# Editing an antibody Fv against the molybdopterin synthase sulfur carrier subunit

Target, the molybdopterin synthase sulfur carrier subunit from Actinomycetota: MATLRLFASAREAAGCGSDTFPEKSVGALLDAAIGRYGTPFAEVLPTCRVWLNGEEADRETALQDSDEVAVLPPVSGGL

Starting Fv, its heavy (H:) and light (L:) chains each numbered sequentially: VH: QVQLQESGPGLVKPSETLSLTCTVSGYSSSSDVVYNWIRQPFGKGLEWMGYIKDDDETGFNPSLKNRVTISRDTSKNQFSLKLSSVTAADTAVYYCARYDIEKFVVYWGQGTTVTVSS VL: DIQMTQSPSSLSASVGDRVTITCRASQDIDEYVNWYQQKPGKAPKLLIYYAEILQSGVPSRFSGSGSGTDYTFTISSLQPEDIATYFCQQNYSNPITFGGGTKLEIK

Modelled complex:
Amino acid sequence: MATLRLFASAREAAGCGSDTFPEKSVGALLDAAIGRYGTPFAEVLPTCRVWLNGEEADRETALQDSDEVAVLPPVSGGL
Amino acid sequence: QVQLQESGPGLVKPSETLSLTCTVSGYSSSSDVVYNWIRQPFGKGLEWMGYIKDDDETGFNPSLKNRVTISRDTSKNQFSLKLSSVTAADTAVYYCARYDIEKFVVYWGQGTTVTVSS
Amino acid sequence: DIQMTQSPSSLSASVGDRVTITCRASQDIDEYVNWYQQKPGKAPKLLIYYAEILQSGVPSRFSGSGSGTDYTFTISSLQPEDIATYFCQQNYSNPITFGGGTKLEIK
């Protein structure tokens, strides 16, 4: 299962900072997370960047069991 | 690699306007960038002055009491700071910084010292 | 404005020591915290963002943690090149604010 890491407002919206998902792509994992966490997370997610193992990933990117997907919300100002 | 360089006068008289330019060079594919001015009085902490985004949205530190203007010249890959009505308290090292949102990377200029003195 | 209260203001430690620096925010900032290293005469260098993520190229001896109002920065085994001033910074809300800094020296 891949690990989902949630930071800042995404963590607040989900109510947790880390979770696991059996889905086999980044997009499928994020869709499952919307179902698990509900509307607050669904509203935050489009503003966030998504990384796989520290690098930007798109929805089609395949996942392996040791992979880590991170959801990174925008910050205030420019720093 | 992105590089930033501050330029402008190192000495400004009280009550005048401090004007600095930051020249951005190097390749970047990022389209979500924020340009910032930050200053540091000698031996003191950092003070954020404000930003300008690629869409010309700005935000400023209210502690500077509307003395700050930040603008861009995209044809020259530059952004600028104006600080009006300066006093000795505005003596500091001034940094420009660029945040590339997609990469979570901040690029800093090397800093330029501005002294406000008669 | 969110005040970032950083402690200690200065610190002296030996090579190999574990070093801990703290910041307290005047309100909950939900992990919107950066940590910077600044060497004399140089611009700050971003080490850690979102309270705990290491910037690319930063050695693993650096780490960050915390939640709510209380955040910590740790160097697990101090090296001679770690002599610098360290700052926390919040980007939860404008204006962006910095901690007062911690000057770290090797004794």

All structures and binding outcomes here are computed predictions rather than measurements.

## Step 1. H:Y99→R

H:Y99, in CDR-H3, rests against the target's V75 and G78 (target residues carry no prefix). The edit is predicted to strengthen binding, and this design becomes the template, the best so far and the base for further edits. Arginine hydrogen-bonds to the G78 backbone and lies against L79. The target's glycine-rich tail exposes its backbone, which probably rewards a polar partner.

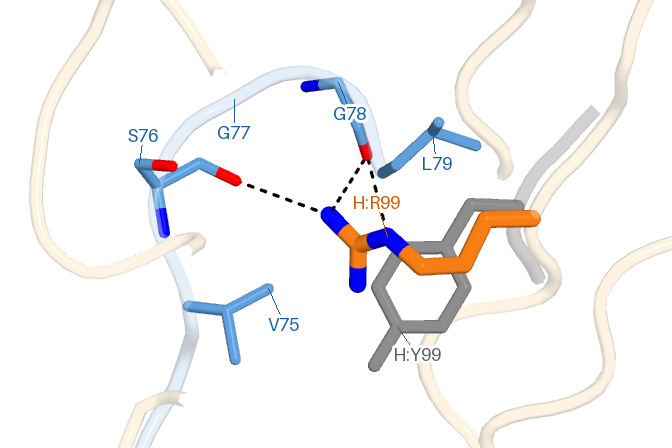
H:Y99→R beside V75 through L79, with the old side chain gray, the new one orange and target residues blue. These views use one predicted model apiece and draw its polar contacts as dashes; the discussion ignores those that don't recur across predictions.

## Step 2. L:Y49→I and L:Q89→V

Framework residue L:Y49 leans on W51, while L:Q89 in CDR-L3 grazes L79. The pair is expected to reduce affinity and is dropped. Both replacements keep similar contacts, but H:N36 and H:Y51 lose G78, and H:R99 loses L79. The smaller side chains may unsettle the pocket around the tail.

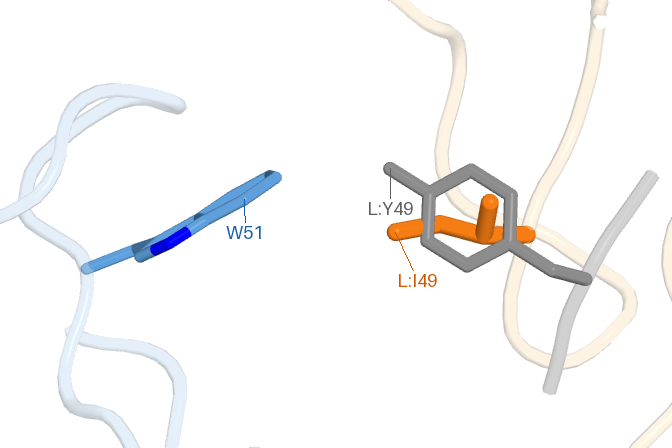
L:Y49→I next to W51.

## Step 3. H:I101→Q and L:D30→N

H:I101 in CDR-H3 brushes R49. L:D30 in CDR-L1 touches A8, bonds to the S9 backbone and sits against the like-charged E12. This design is a better predicted binder, so both edits enter the template. L:N30 hydrogen-bonds to E12, while H:Q101 makes only glancing contacts. Relief of charge repulsion is a plausible cause, though neither edit is tested alone.

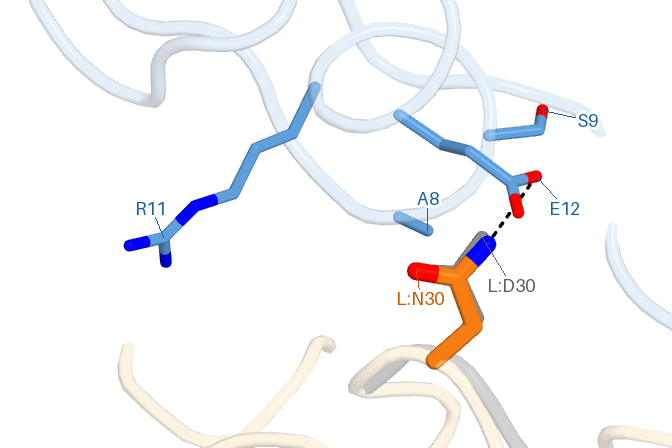
L:D30→N with A8, S9, R11 and E12.

## Step 4. H:K103→N

H:K103 in CDR-H3 forms a salt bridge with E55. Predicted binding is essentially unchanged, and the template keeps lysine. Asparagine gives up the bridge and just reaches W51, while L:Y92 gains a backbone hydrogen bond to S76. The bridge appears dispensable.

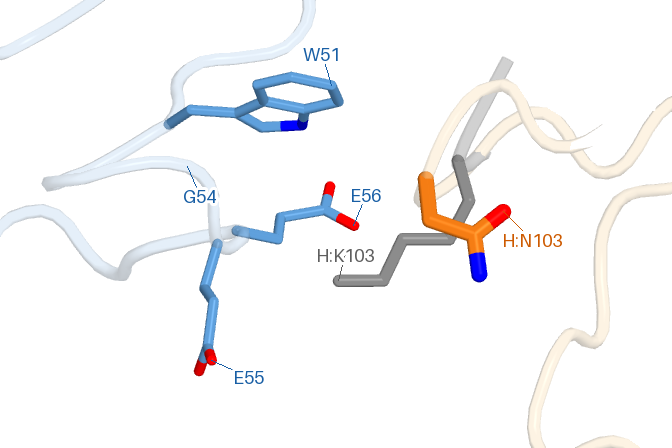
H:K103→N near W51, E55 and E56.

## Step 5. H:K103→P and L:E31→D

H:K103 pairs with E55, while L:E31 in CDR-L1 pairs with R11 and bonds to the A8 backbone. Together the edits are predicted to weaken binding, and neither is kept. Aspartate preserves both polar links, but proline has no lasting target contact. H:Y51 loses G77 and G78, and H:R99 its bond to G78. Proline may distort CDR-H3, although the aspartate could also contribute.

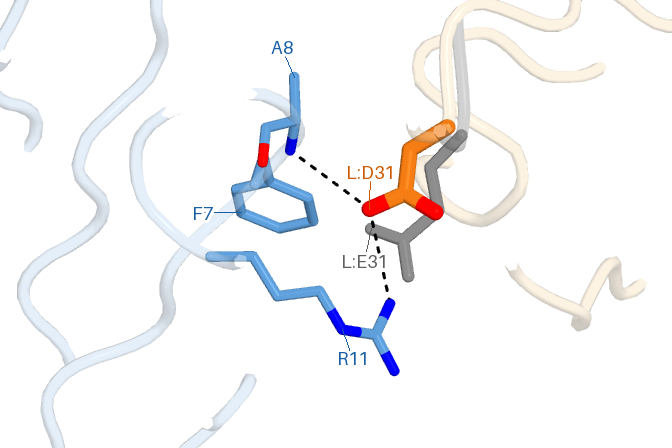
L:E31→D with F7, A8 and R11.

## Step 6. L:N94→D and L:I96→V

In CDR-L3, L:N94 skims S76, G77 and G78, and L:I96 lies against L79. The edits are predicted to stabilize the complex and both are carried forward. L:D94 hydrogen-bonds to S76 and the G78 backbone, while L:V96 meets G78. A carboxylate is a good acceptor for hydroxyl and backbone NH groups, and the smaller valine may give the tail room to settle.

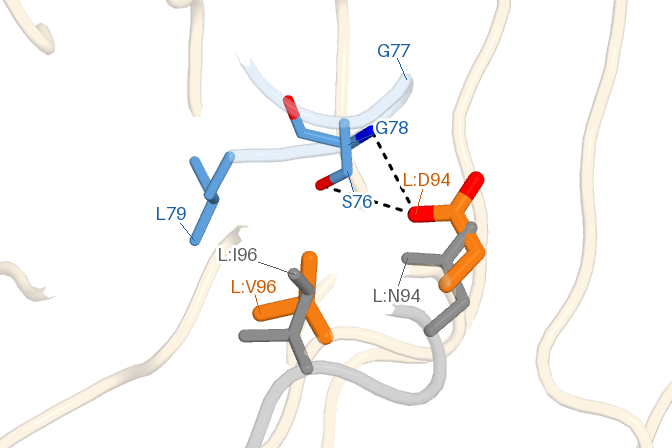
L:N94→D and L:I96→V along S76 through L79.

## Step 7. H:A97→E and L:D94→P

H:A97, at the base of CDR-H3, is in faint contact with L79, and L:D94 bonds to S76 and G78. The design is predicted to bind far worse, so the template stands. Proline cannot make the aspartate's bonds, and H:W48 and H:Y51 both lose G78. Glutamate gains no firm contact and may bury a charge near L79. Either edit could be costly.

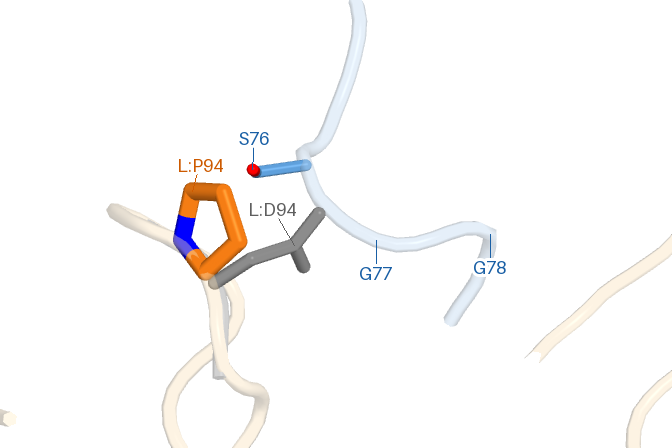
L:D94→P beside S76, G77 and G78.

## Step 8. H:R99→I and L:E31→Y

H:R99 now touches V75 and L79 and bonds to the backbone of S76 and G78. L:E31 holds its salt bridge to R11. The pair is expected to reduce affinity sharply and is discarded. Isoleucine touches G78 and L79 without hydrogen bonds. Tyrosine bonds to R11, whose salt bridge passes to L:E52. The lost bonds to the tail are a likely cost, though their share is unknown.

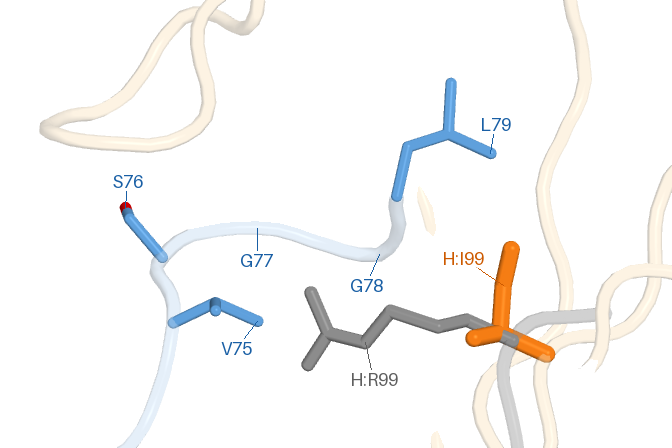
H:R99→I against V75 through L79.

## Step 9. L:E31→D and L:D94→N

L:E31 engages R11 and the A8 backbone, while L:D94 engages S76 and G78. The result is a poorer predicted binder, and the template stays. L:D31 keeps the salt bridge but loses the A8 bond, and L:N94 only brushes the two glycines. This is consistent with aspartate at L:94 having helped in step 6, without proving it.

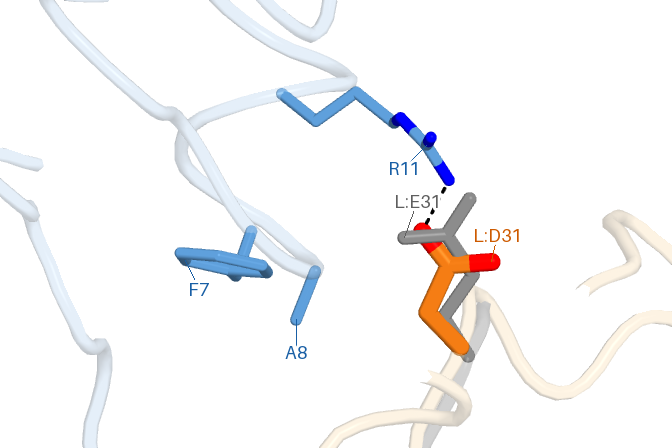
L:E31→D facing F7, A8 and R11.

## Step 10. H:N36→D, H:F104→Y, L:Y32→G and L:E52→P

H:N36 in CDR-H1 touches G78 and bonds to the L79 backbone, while H:F104 in CDR-H3 covers R49, W51 and L72. L:Y32 in CDR-L1 contacts A8, S9 and V75, and L:E52 in CDR-L2 touches F7 and pairs with R5. The set is predicted to destabilize the complex severely and is rejected. The binder cannot be placed reliably, so the new contacts are unknown. Disturbing several anchors at once is probably too much.

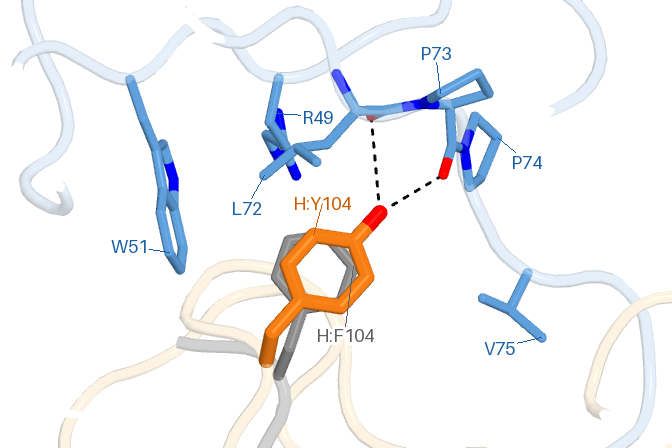
H:F104→Y with R49, W51 and L72 through V75.

## Step 11. H:R99→L and L:Y92→D

H:R99 bonds to the tail backbone, whereas L:Y92 in CDR-L3 hardly reaches S76. These edits are predicted to weaken binding and are left behind. L:D92 stays marginal, and leucine touches G78 and L79 without arginine's bonds. H:W48 and L:V96 also lose G78. As in step 8, a nonpolar side chain seems ill suited to the exposed backbone.

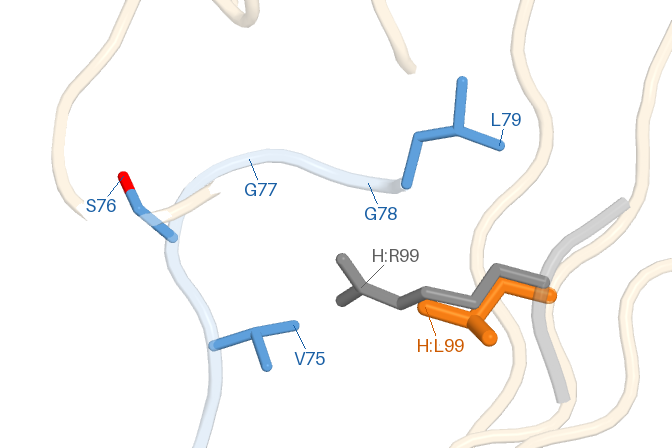
H:R99→L beside V75 through L79.

## Step 12. H:N36→S, H:F104→Y, L:Y92→N and L:S93→T

H:N36 holds G78 and L79, H:F104 covers R49, W51 and L72, and the two CDR-L3 residues graze S76. The design is predicted to bind worse, leaving the template as it is. H:Y104 abandons the phenylalanine's patch for V75 and the L79 backbone. H:S36 bonds to the backbone of G77 and G78, while H:R99 loses its bonds to the tail. The light-chain replacements remain peripheral, so the heavy-chain rearrangement is the likelier cause.

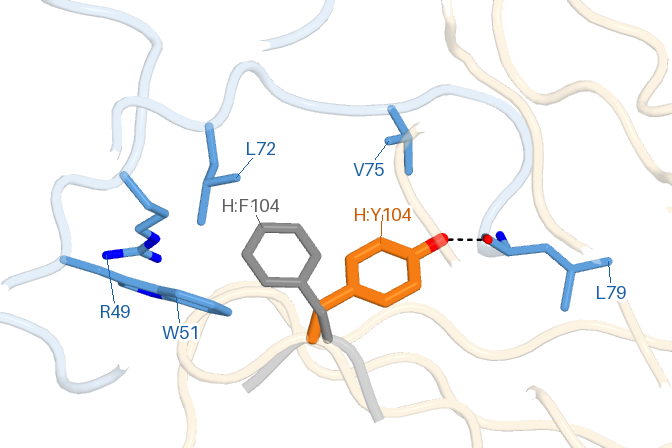
H:F104→Y among R49, W51, L72, V75 and L79.

## Step 13. H:E102→T, H:V105→K, L:E31→D and L:I53→L

In CDR-H3, H:E102 touches R49 but lies near the like-charged E56, and H:V105 has no stable target contact. L:E31 pairs with R11, and L:I53 in CDR-L2 touches F7. The combination is expected to enhance affinity, and all four edits join the template.

L:L53 spans F7, W51 and L72, H:T102 removes the negative charge near E56, and H:K105 stays clear of the target. L:D31 keeps the R11 bridge and contacts F7 and A8. Wider hydrophobic coverage and less repulsion plausibly explain the gain. L:E31→D also appears in two poorer predicted binders, so it cannot be credited by itself.

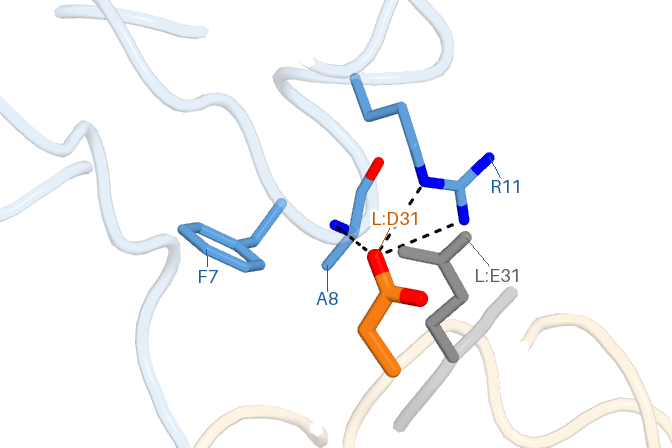
L:E31→D alongside F7, A8 and R11.

## Step 14. L:Y50→K and L:N91→D

L:Y50 in CDR-L2 rests on F7 and L72 and bonds to the P73 backbone. L:N91 in CDR-L3 touches V75 and L79 and bonds to the latter's backbone. This is a much poorer predicted binder, and both edits are dropped. No dependable binding geometry emerges. Placing charges against these largely nonpolar surfaces is probably expensive.

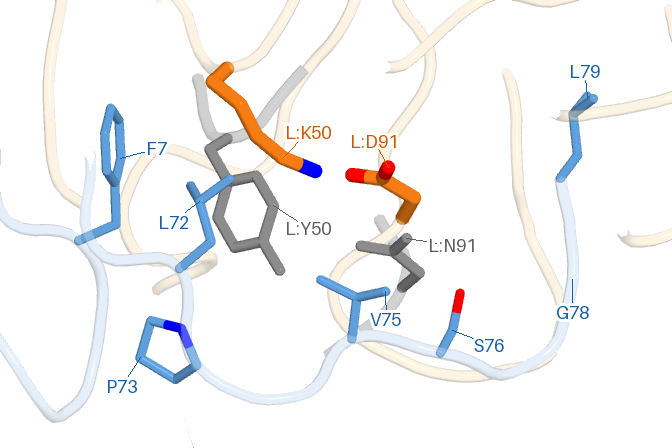
L:Y50→K and L:N91→D with F7, L72, P73, V75 and L79.

## Step 15. H:R99→D and L:N30→E

H:R99 now bonds to the backbone of V75, G77, G78 and L79, while L:N30 touches A8 and bonds to R11. Predicted affinity stays about level, and the template is retained. H:D99 only skirts G78 and L79, L:E30 keeps just A8, and L:Q89 gains a bond to the L79 backbone. The contacts do not explain why so much loss is tolerated, but arginine is apparently not essential here.

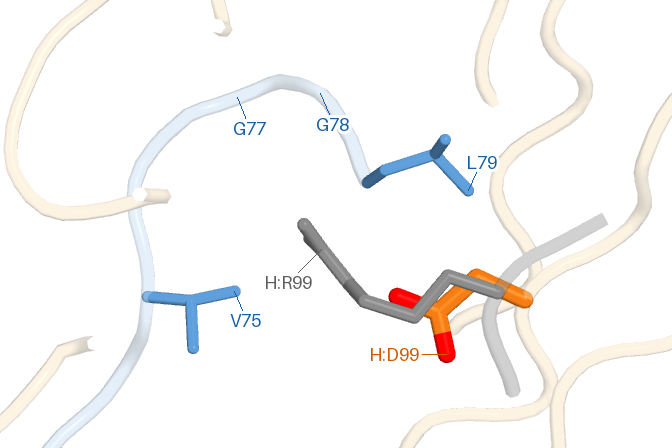
H:R99→D near V75, G77, G78 and L79.

## Step 16. H:R99→L and H:F104→Y

H:R99 grips the tail backbone, and H:F104 covers R49, W51, E56 and L72. The pair is predicted to weaken binding greatly and is not adopted. Leucine touches only G78, which H:W48 and H:Y51 lose. Tyrosine keeps W51 and reaches V75 but leaves the rest of its patch. Loosening the tail and the neighboring strand surface together may explain the size of the drop.

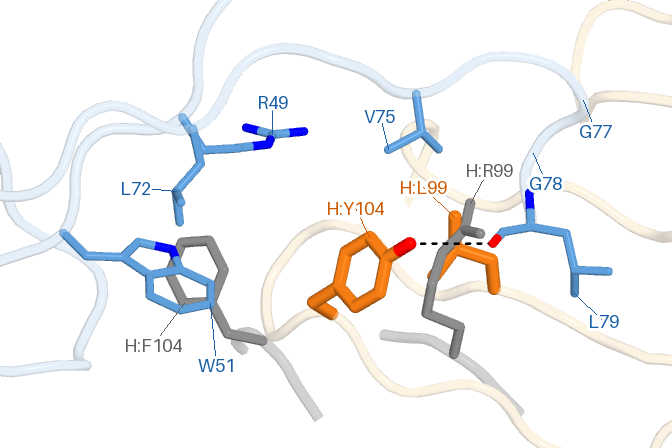
H:R99→L and H:F104→Y with R49, W51, L72, V75, G78 and L79.

## What the predictions favor

The best design comes from step 13 and is predicted to bind far better than the starting Fv, with a confidently modelled interface. It carries H:Y99→R, H:I101→Q, H:E102→T, H:V105→K, L:D30→N, L:E31→D, L:I53→L, L:N94→D and L:I96→V.

Final sequence: VH: QVQLQESGPGLVKPSETLSLTCTVSGYSSSSDVVYNWIRQPFGKGLEWMGYIKDDDETGFNPSLKNRVTISRDTSKNQFSLKLSSVTAADTAVYYCARRDQTKFKVYWGQGTTVTVSS VL: DIQMTQSPSSLSASVGDRVTITCRASQDINDYVNWYQQKPGKAPKLLIYYAELLQSGVPSRFSGSGSGTDYTFTISSLQPEDIATYFCQQNYSDPVTFGGGTKLEIK

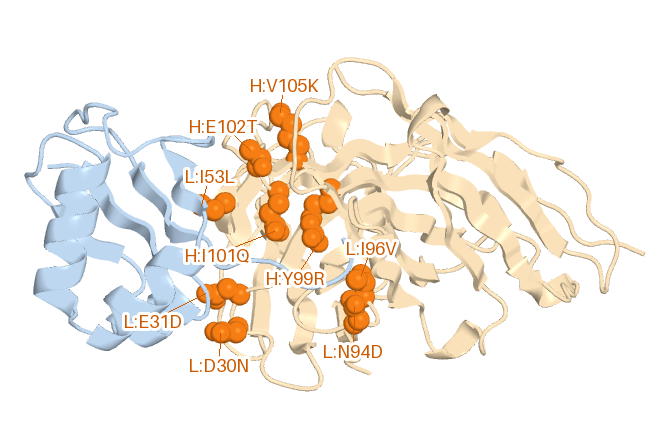
The whole final complex, with the target pale blue, the binder pale orange and side chains that differ from the start as orange spheres.

For the target's tail, V75 through L79, the predictions favor hydrogen-bonding partners at H:N36, H:R99, L:N91 and L:D94, with nonpolar walls such as H:W48 and L:V96. Only the arginine's predicted benefit is isolated by a single edit, and even there a design with aspartate holds level.

Over the target's F7, W51 and L72, they favor aromatic or aliphatic side chains: H:F104, L:Y49, L:Y50 and L:L53. Around the edge, acids at H:D32, L:D31 and L:E52 meet R49, R11 and R5, while neutral residues at L:30 and H:102 avoid repulsion from E12 and E56, though an acid at L:30 is tolerated in one pairing.

The changes to avoid, all seen only in combinations, are nonpolar residues at H:99, tyrosine at H:104, loss of the aspartate at L:94, prolines in the contact loops, and new charges at L:50, L:91 or H:97.